Nanobody variants against the molybdopterin synthase sulfur carrier subunit

The starting design is a 115-residue nanobody, modelled against a largely helical face of the molybdopterin synthase sulfur carrier subunit from Basidiomycota. Every structure and outcome here is computed, and none is measured in an assay.

Target sequence: MSNGTPSVRVLYFASARTTIGHSSETISLPTTPFPLASLITLIANKYSSRGAEAVLRTCRWSVDNTLIEIDELIEWTLHGREEVAAIPPVSGG

Starting design: QLQLVESGGGLVQAGGSMRLSCAASRNIRNHAVGWHRQAPGKQRELVAKILWDITKYADSVKGRFTISRDNTKNTVYLQMNSLKVEDTAVYYCAAPDAIIGETYWGQGTQVTVSS

Predicted complex (target, then binder):
Amino acid sequence: MSNGTPSVRVLYFASARTTIGHSSETISLPTTPFPLASLITLIANKYSSRGAEAVLRTCRWSVDNTLIEIDELIEWTLHGREEVAAIPPVSGG
Amino acid sequence: QLQLVESGGGLVQAGGSMRLSCAASRNIRNHAVGWHRQAPGKQRELVAKILWDITKYADSVKGRFTISRDNTKNTVYLQMNSLKVEDTAVYYCAAPDAIIGETYWGQGTQVTVSS
Repeated sequence: MSNGTPSVRVLYFASARTTIGHSSETISLPTTPFPLASLITLIANKYSSRGAEAVLRTCRWSVDNTLIEIDELIEWTLHGREEVAAIPPVSGG
Repeated sequence: QLQLVESGGGLVQAGGSMRLSCAASRNIRNHAVGWHRQAPGKQRELVAKILWDITKYADSVKGRFTISRDNTKNTVYLQMNSLKVEDTAVYYCAAPDAIIGETYWGQGTQVTVSS
């Protein structure tokens, strides 16, 4: 029983970091493969008292430095050890 | 426990339209909710999914079906237009359990498209 549960490291940038209150965390995966959409659900619900849904709805997402296309996000799966990033849009011209 | 109840199925002539509803027992605004279908003798297949404003459709239904949600009613809809006989199936609503990673399924609603 020496090995831990599969997990991913989640990075929060810009307004996602500000809203959530830290820059990263490790999240255990309840199952593998685990849908990225389900991970987003967990995060949105975990930080609902901070209003995280609003910022997370604006984010693009990457997995191991690969930006996930919007239409692929719903089907993407995680297996553990990935680095997942929440990347809000930047303002400005 | 999240409970999902489908409604709106029935008999419709080919070329017709029908709207299915999936009512959730609690807030699903942050859940990826999907419609699946299973025709006689076939495996259950994804029809459409929605998370917030992000949608995905099976190729066989693109341009004919639209998935949408009304978060004030905790309900997800499947608008089915230009129905074909091959759309005949039991349609199921599905959503993940955010804590255990398992999927909740509704009971299904029968859609029958006659020629």

Numbering runs sequentially along each chain, with no antibody scheme. In the binder's CDR1, R29 forms a salt bridge with target E53, N30 hydrogen-bonds to target T41 and N45, and H31 rests against T41. In CDR2, K49, L51 and I54 gather around target I74, and K56 lies against target E75. Binder W52 covers target I40, L56 and R57, while binder D53 pairs with that arginine. From CDR3, A98 meets target T41 and L42.

Each mutant is made from the working design, meaning the best so far, and compared with it. All mutations are in the binder.

1. Does T55V strengthen the predicted binding to the target? Result: No, it stays about the same. Neither threonine nor the similarly sized valine makes a lasting target contact from this CDR2 position, which may be why the hydroxyl is dispensable. The working design keeps T55.

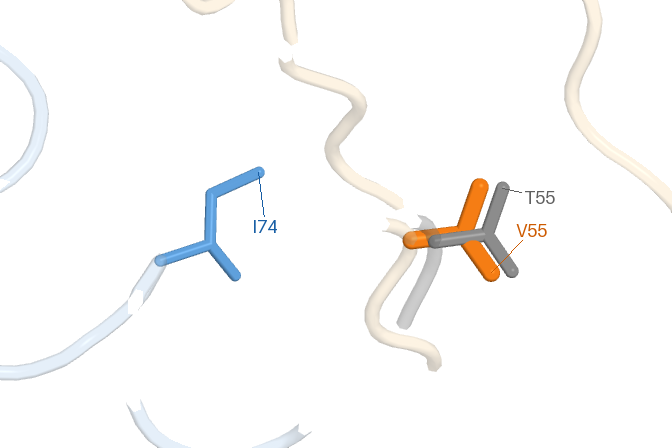
T55V beside target I74, with the old side chain in gray, the new one in orange and the target in blue. Dashes in these pictures mark polar contacts in a single prediction; the description keeps to bonds found in a majority of the models.

2. Could you tell me whether R29Q improves the predicted affinity? Result: No, it drops. Glutamine is polar but uncharged, so it cannot reproduce the salt bridge from CDR1 to target E53. That loss is a plausible cause, although the mutant cannot be placed reliably on the target. R29 stays.

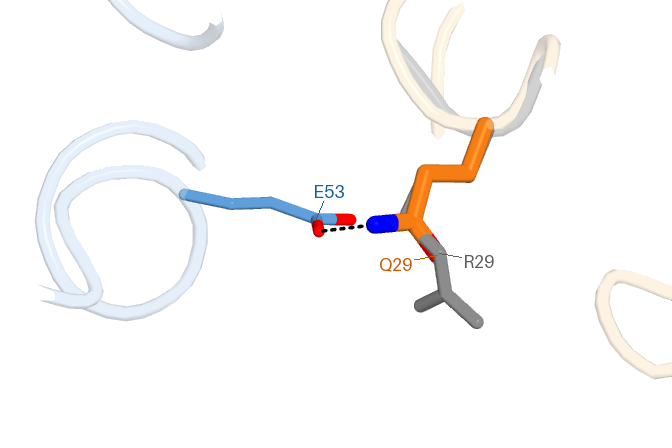
R29Q with target E53.

3. Does L51V/I54M improve modelled binding, or is it a liability? Result: It is predicted to be a severe liability. In the working design, L51 touches target A37 and I74, and I54 touches target I70 and I74. Both CDR2 replacements remain hydrophobic but differ in shape, and the mutant's position is uncertain. This pair alone cannot show which mutation is responsible, and neither is kept.

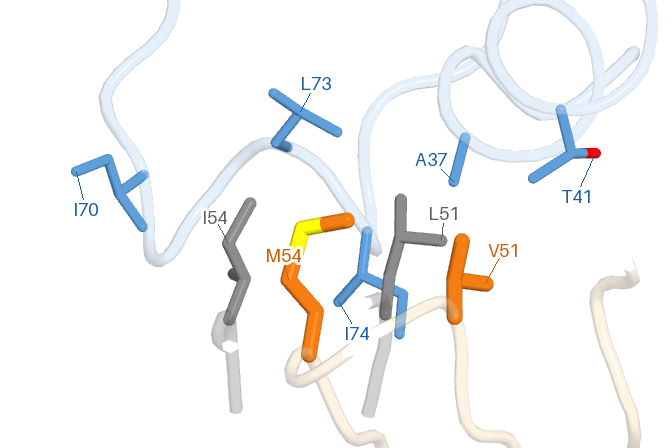
L51V/I54M with target A37, T41, I70, L73 and I74.

4. If I introduce I100V/G101N, does predicted binding go down? Result: Yes, it drops sharply. Both original CDR3 residues only graze target P30 and T31, with G101 also near target F34. Such light contacts do not explain the loss, and the mutant has no dependable bound structure. The loop may need glycine's flexibility, but that is not tested separately. Both mutations are discarded.

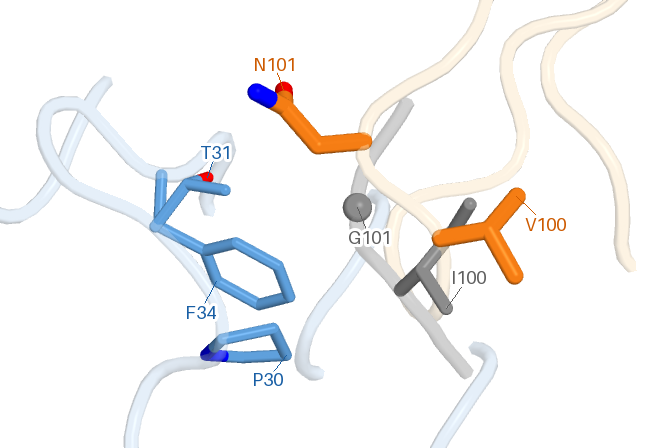
I100V/G101N with target P30, T31 and F34.

5. Does K56E strengthen binding in the model? Result: No, predicted binding gets much weaker. The CDR2 lysine lies against target E75, so glutamate would bring two negative charges together. Repulsion is a reasonable inference, though the new contacts cannot be established. K56 stays.

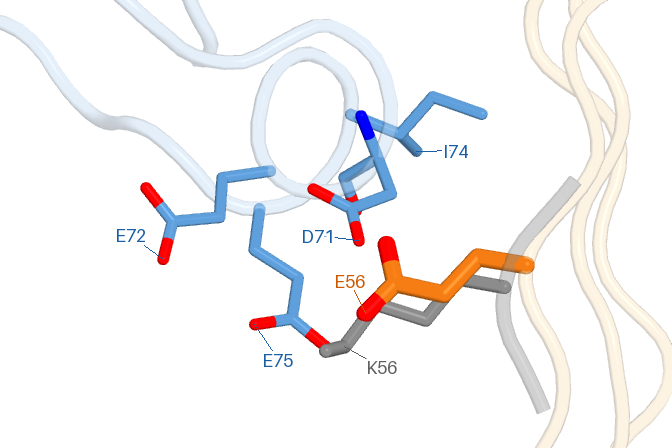
K56E with target D71, E72, I74 and E75.

6. Can you say whether H31L/P96R improves the computed affinity? Result: No, it falls steeply. H31 in CDR1 leans on target T41, while P96 in CDR3 just brushes target S38. The mutant trades a polar ring for leucine and a rigid proline for a long, charged side chain. Either could disturb the fit, and no trustworthy placement emerges to distinguish them. Neither is carried forward.

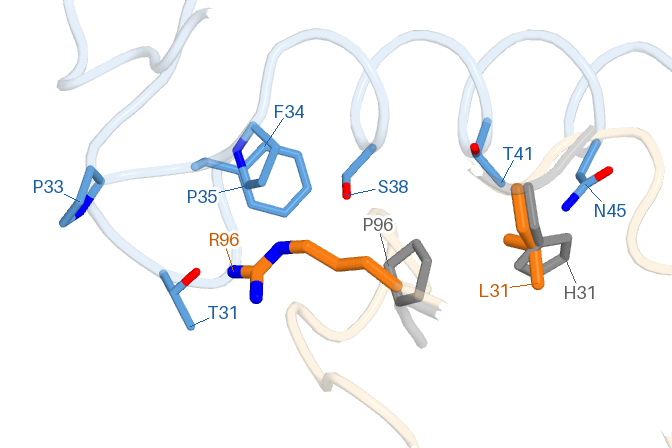
H31L/P96R laid onto the earlier design's pose, with target residues including P35, S38, T41 and N45.

7. Does L51V alone improve predicted binding, or is it a liability? Result: It is a severe liability in the model. Valine is shorter than leucine and probably cannot reach target A37 and I74 as well, although the bound arrangement is unresolved. This mutation could account for the loss in mutant 3, leaving the effect of I54M unknown. L51 stays.

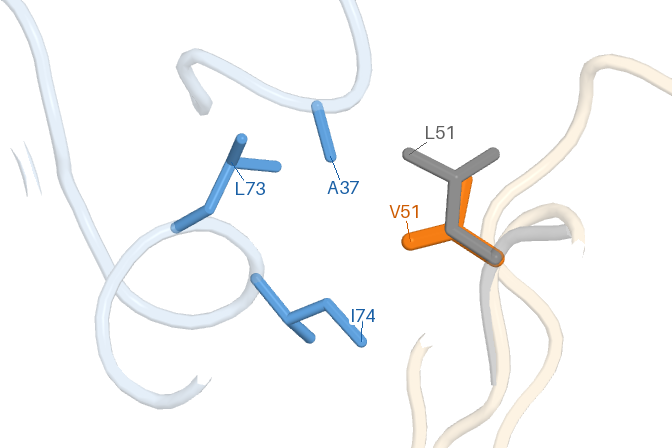
L51V laid onto the earlier design's pose, with target A37, L73 and I74.

8. If I introduce N30R/K56D, does modelled binding go down? Result: Yes, it drops a long way. N30 hydrogen-bonds to target T41 and N45 and nestles against target A44 and E53, a setting that may not suit a bulky arginine. K56D again puts an acid near target E75, echoing mutant 5. The new contacts are uncertain and the two effects cannot be separated. The working design is unchanged.

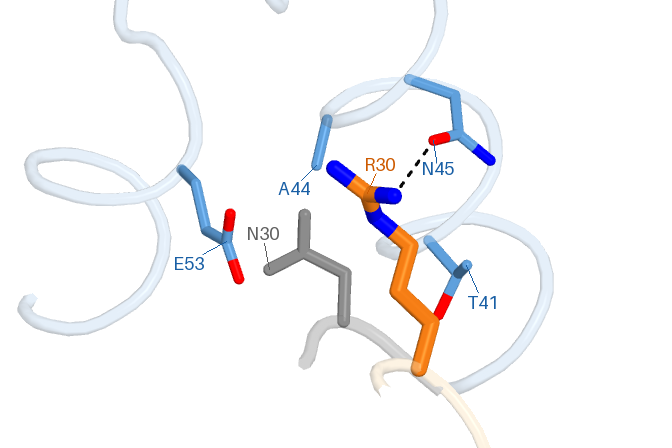
N30R with target T41, A44, N45 and E53.

9. Does L51F strengthen the predicted binding? Result: Yes, it strengthens it greatly. Phenylalanine retains leucine's contacts with target A37 and I74 and also reaches target I40 and L73. The larger, flat ring appears to fill this hydrophobic patch between helices more completely, which fits the poor showing of the smaller valine. This mutant becomes the working design.

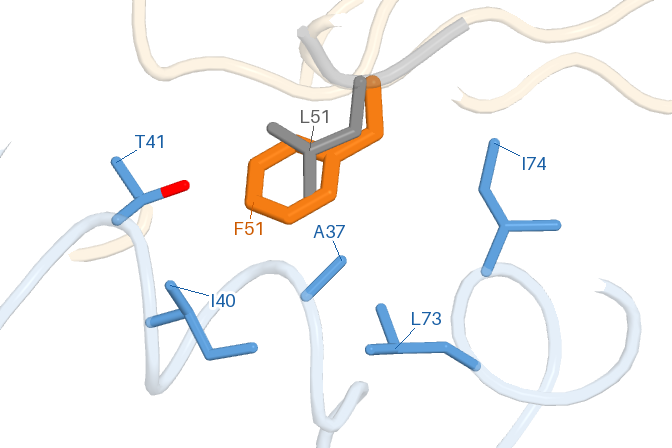
L51F with target A37, I40, T41, L73 and I74.

10. Could you tell me whether W52R/I99G improves the expected affinity? Result: No, it drops heavily. W52 spreads over target I40, L56 and R57, whereas I99 in CDR3 only skims target P30 and L42. Arginine would remove the aromatic surface and bring a positive charge near target R57, and glycine may loosen CDR3. With the mutant's placement in doubt, either could be responsible. Both are set aside.

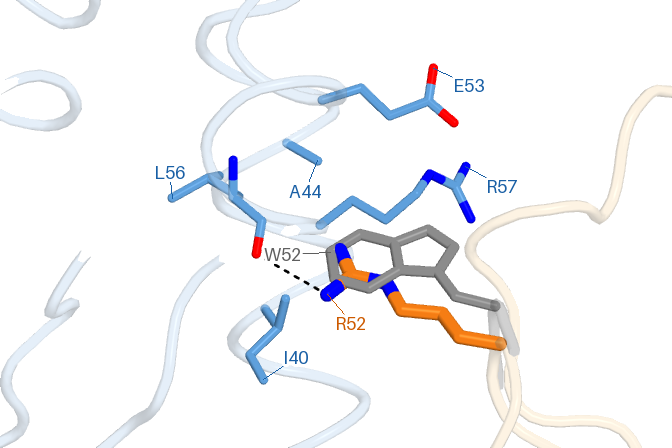
W52R with target I40, A44, E53, L56 and R57.

11. Does F51W improve computed binding, or is it a liability? Result: It is a predicted liability. Tryptophan meets the same target residues as phenylalanine: A37, I40, L73 and I74. Binder K49 even gains a hydrogen bond to the backbone of target I74, and binder I54 gains contact with that residue. The contacts therefore do not explain the decline, though the larger ring may fit less comfortably. F51 stays.

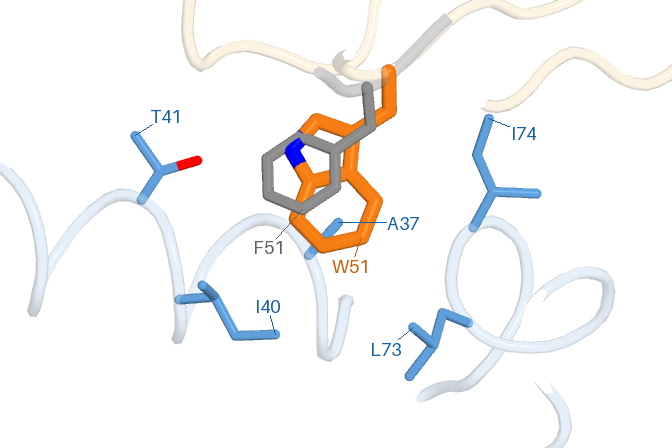
F51W with target A37, I40, T41, L73 and I74.

12. If I introduce H31D/A32P/I99E, does predicted binding go down? Result: No, it goes up. In CDR1, D31 has less contact with target T41 than histidine does, while P32 settles against target A37, which alanine only grazes. In CDR3, E99 makes firmer contact with target L42, and elsewhere binder W52 reaches target E53. Closer packing may explain the gain, but no single mutation can be credited. All three enter the working design.

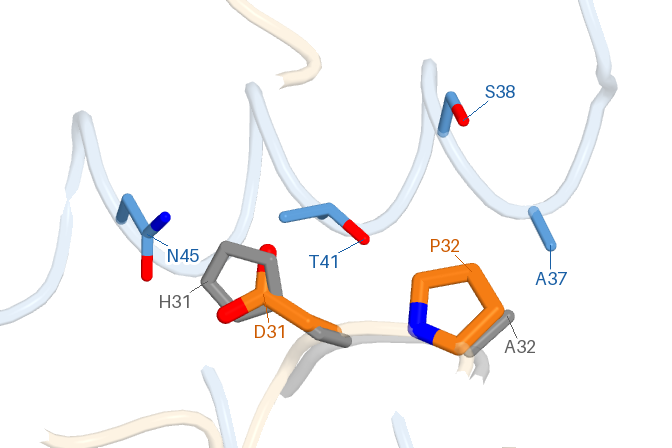
H31D/A32P with target A37, S38, T41 and N45.

13. Does P32Q/I100T strengthen the modelled binding? Result: Yes, it strengthens it. Q32 exchanges proline's close contact with target A37 for light touches on target P35, A37, S38 and I74. T100, like isoleucine, just brushes target P30 and T31. Binder K49 gains a hydrogen bond to the backbone of target I74, binder I54 closes on the same residue, and binder W52 loses target E53. The benefit may be indirect, though the same gains at I74 accompany a decline in mutant 11. Both mutations are carried forward.

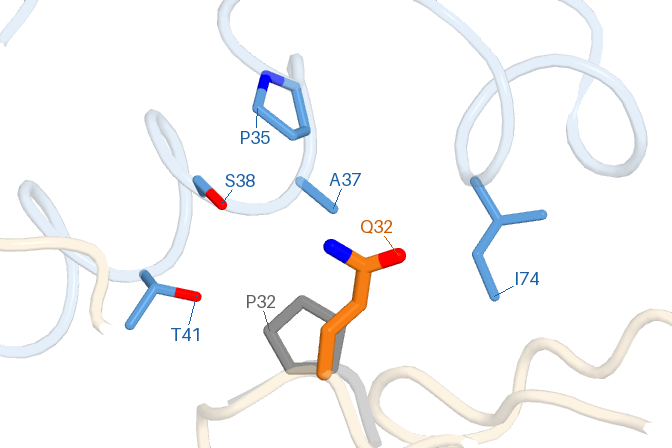
P32Q with target P35, A37, S38, T41 and I74.

14. Can you say whether R29Y/W52D improves the predicted affinity? Result: No, it drops sharply. Position 29 gives up target E53 for a backbone hydrogen bond with target R57. D52 forms a salt bridge with that arginine but lacks tryptophan's contacts with target I40 and L56. Binder N30 also gains a hydrogen bond to target R57, while binder D53 loses its salt bridge there. The new polar links seem not to repay what is lost, and neither mutation is kept.

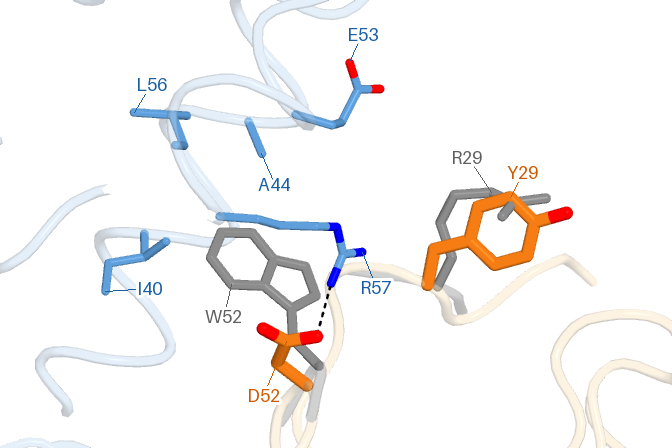
R29Y/W52D with target I40, A44, E53, L56 and R57.

15. Does Q32W improve modelled binding, or is it a liability? Result: It is predicted to be a liability. Where glutamine touches lightly, tryptophan presses against target A37 and hydrogen-bonds to target S38. However, binder K49 loses its hydrogen bond to the backbone of target I74. The bulky ring may gain local contact at the expense of the neighbouring fit. Q32 stays.

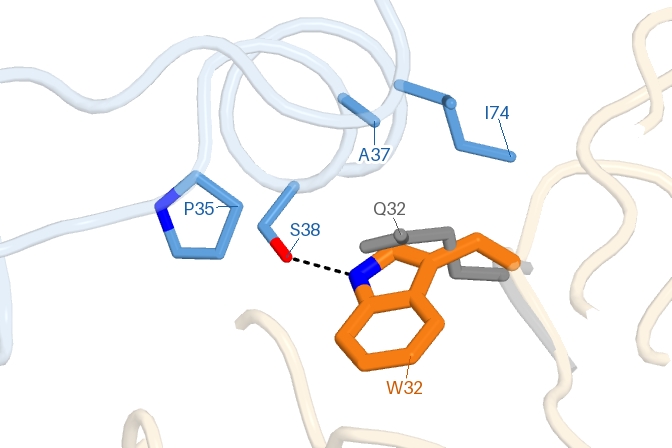
Q32W with target P35, A37, S38 and I74.

16. If I introduce D31E/F51L/E99D, does computed binding go down? Result: Yes, it drops. The longer E31 gains a hydrogen bond to target N45, but L51 keeps only target A37 from phenylalanine's patch, and the shorter D99 eases away from target L42. Binder K49 loses its hydrogen bond to target I74, and binder I54 loses its contact there. Mutant 9 makes F51L the likeliest cause, although the other mutations may contribute. None is kept.

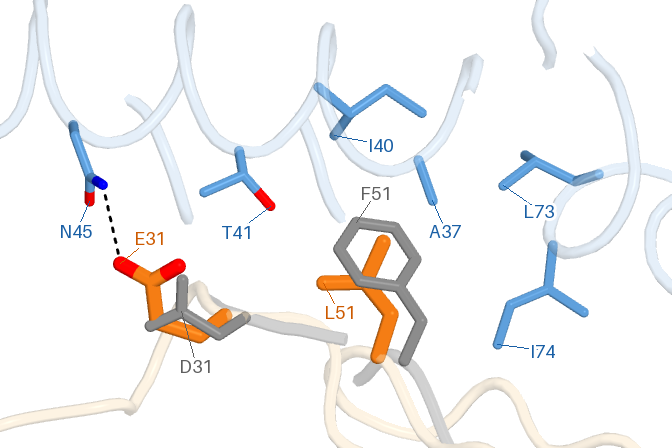
D31E/F51L with target A37, I40, T41, N45, L73 and I74.

The best design overall is mutant 13, which differs from the start by H31D/A32Q/L51F/I99E/I100T and is predicted to bind far better.

Final design: QLQLVESGGGLVQAGGSMRLSCAASRNIRNDQVGWHRQAPGKQRELVAKIFWDITKYADSVKGRFTISRDNTKNTVYLQMNSLKVEDTAVYYCAAPDAETGETYWGQGTQVTVSS

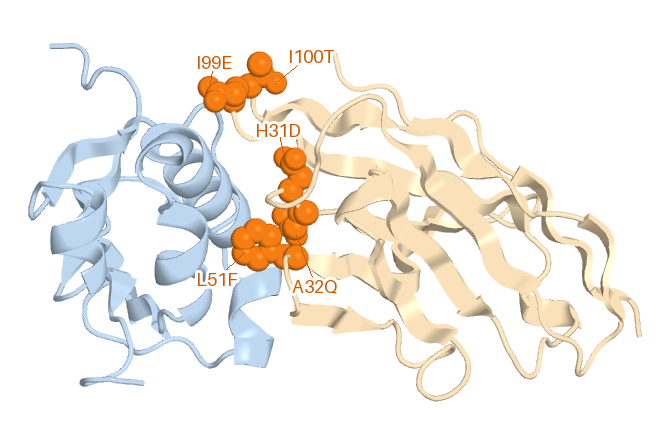
The whole final complex, with the target in pale blue, the binder in pale orange and the side chains that differ from the start as orange spheres.

Against this target, the predictions favor a hydrophobic CDR2 core with a polar rim. The clearest preference is phenylalanine at binder position 51, against target A37, I40, L73 and I74. Leucine and tryptophan both do less well, and valine does very poorly. Beside it, binder W52 covers target I40, L56 and R57, and binder I54 meets target I70, L73 and I74, although neither is mutated alone.

At the rim, the predictions favor binder R29 near target E53 and binder K56 near target E75. The best design also has salt bridges from binder K49 to target E75 and from binder D53 to target R57, with binder N30 and A98 against target T41. Binder D31, Q32, E99 and T100 arrive in combinations, so their individual value is less certain.

The predictions argue against an acid at binder position 56, losing the charge at 29 or placing tryptophan at 32, and more tentatively against a charged residue at 52. Added contacts alone do not ensure better predicted binding.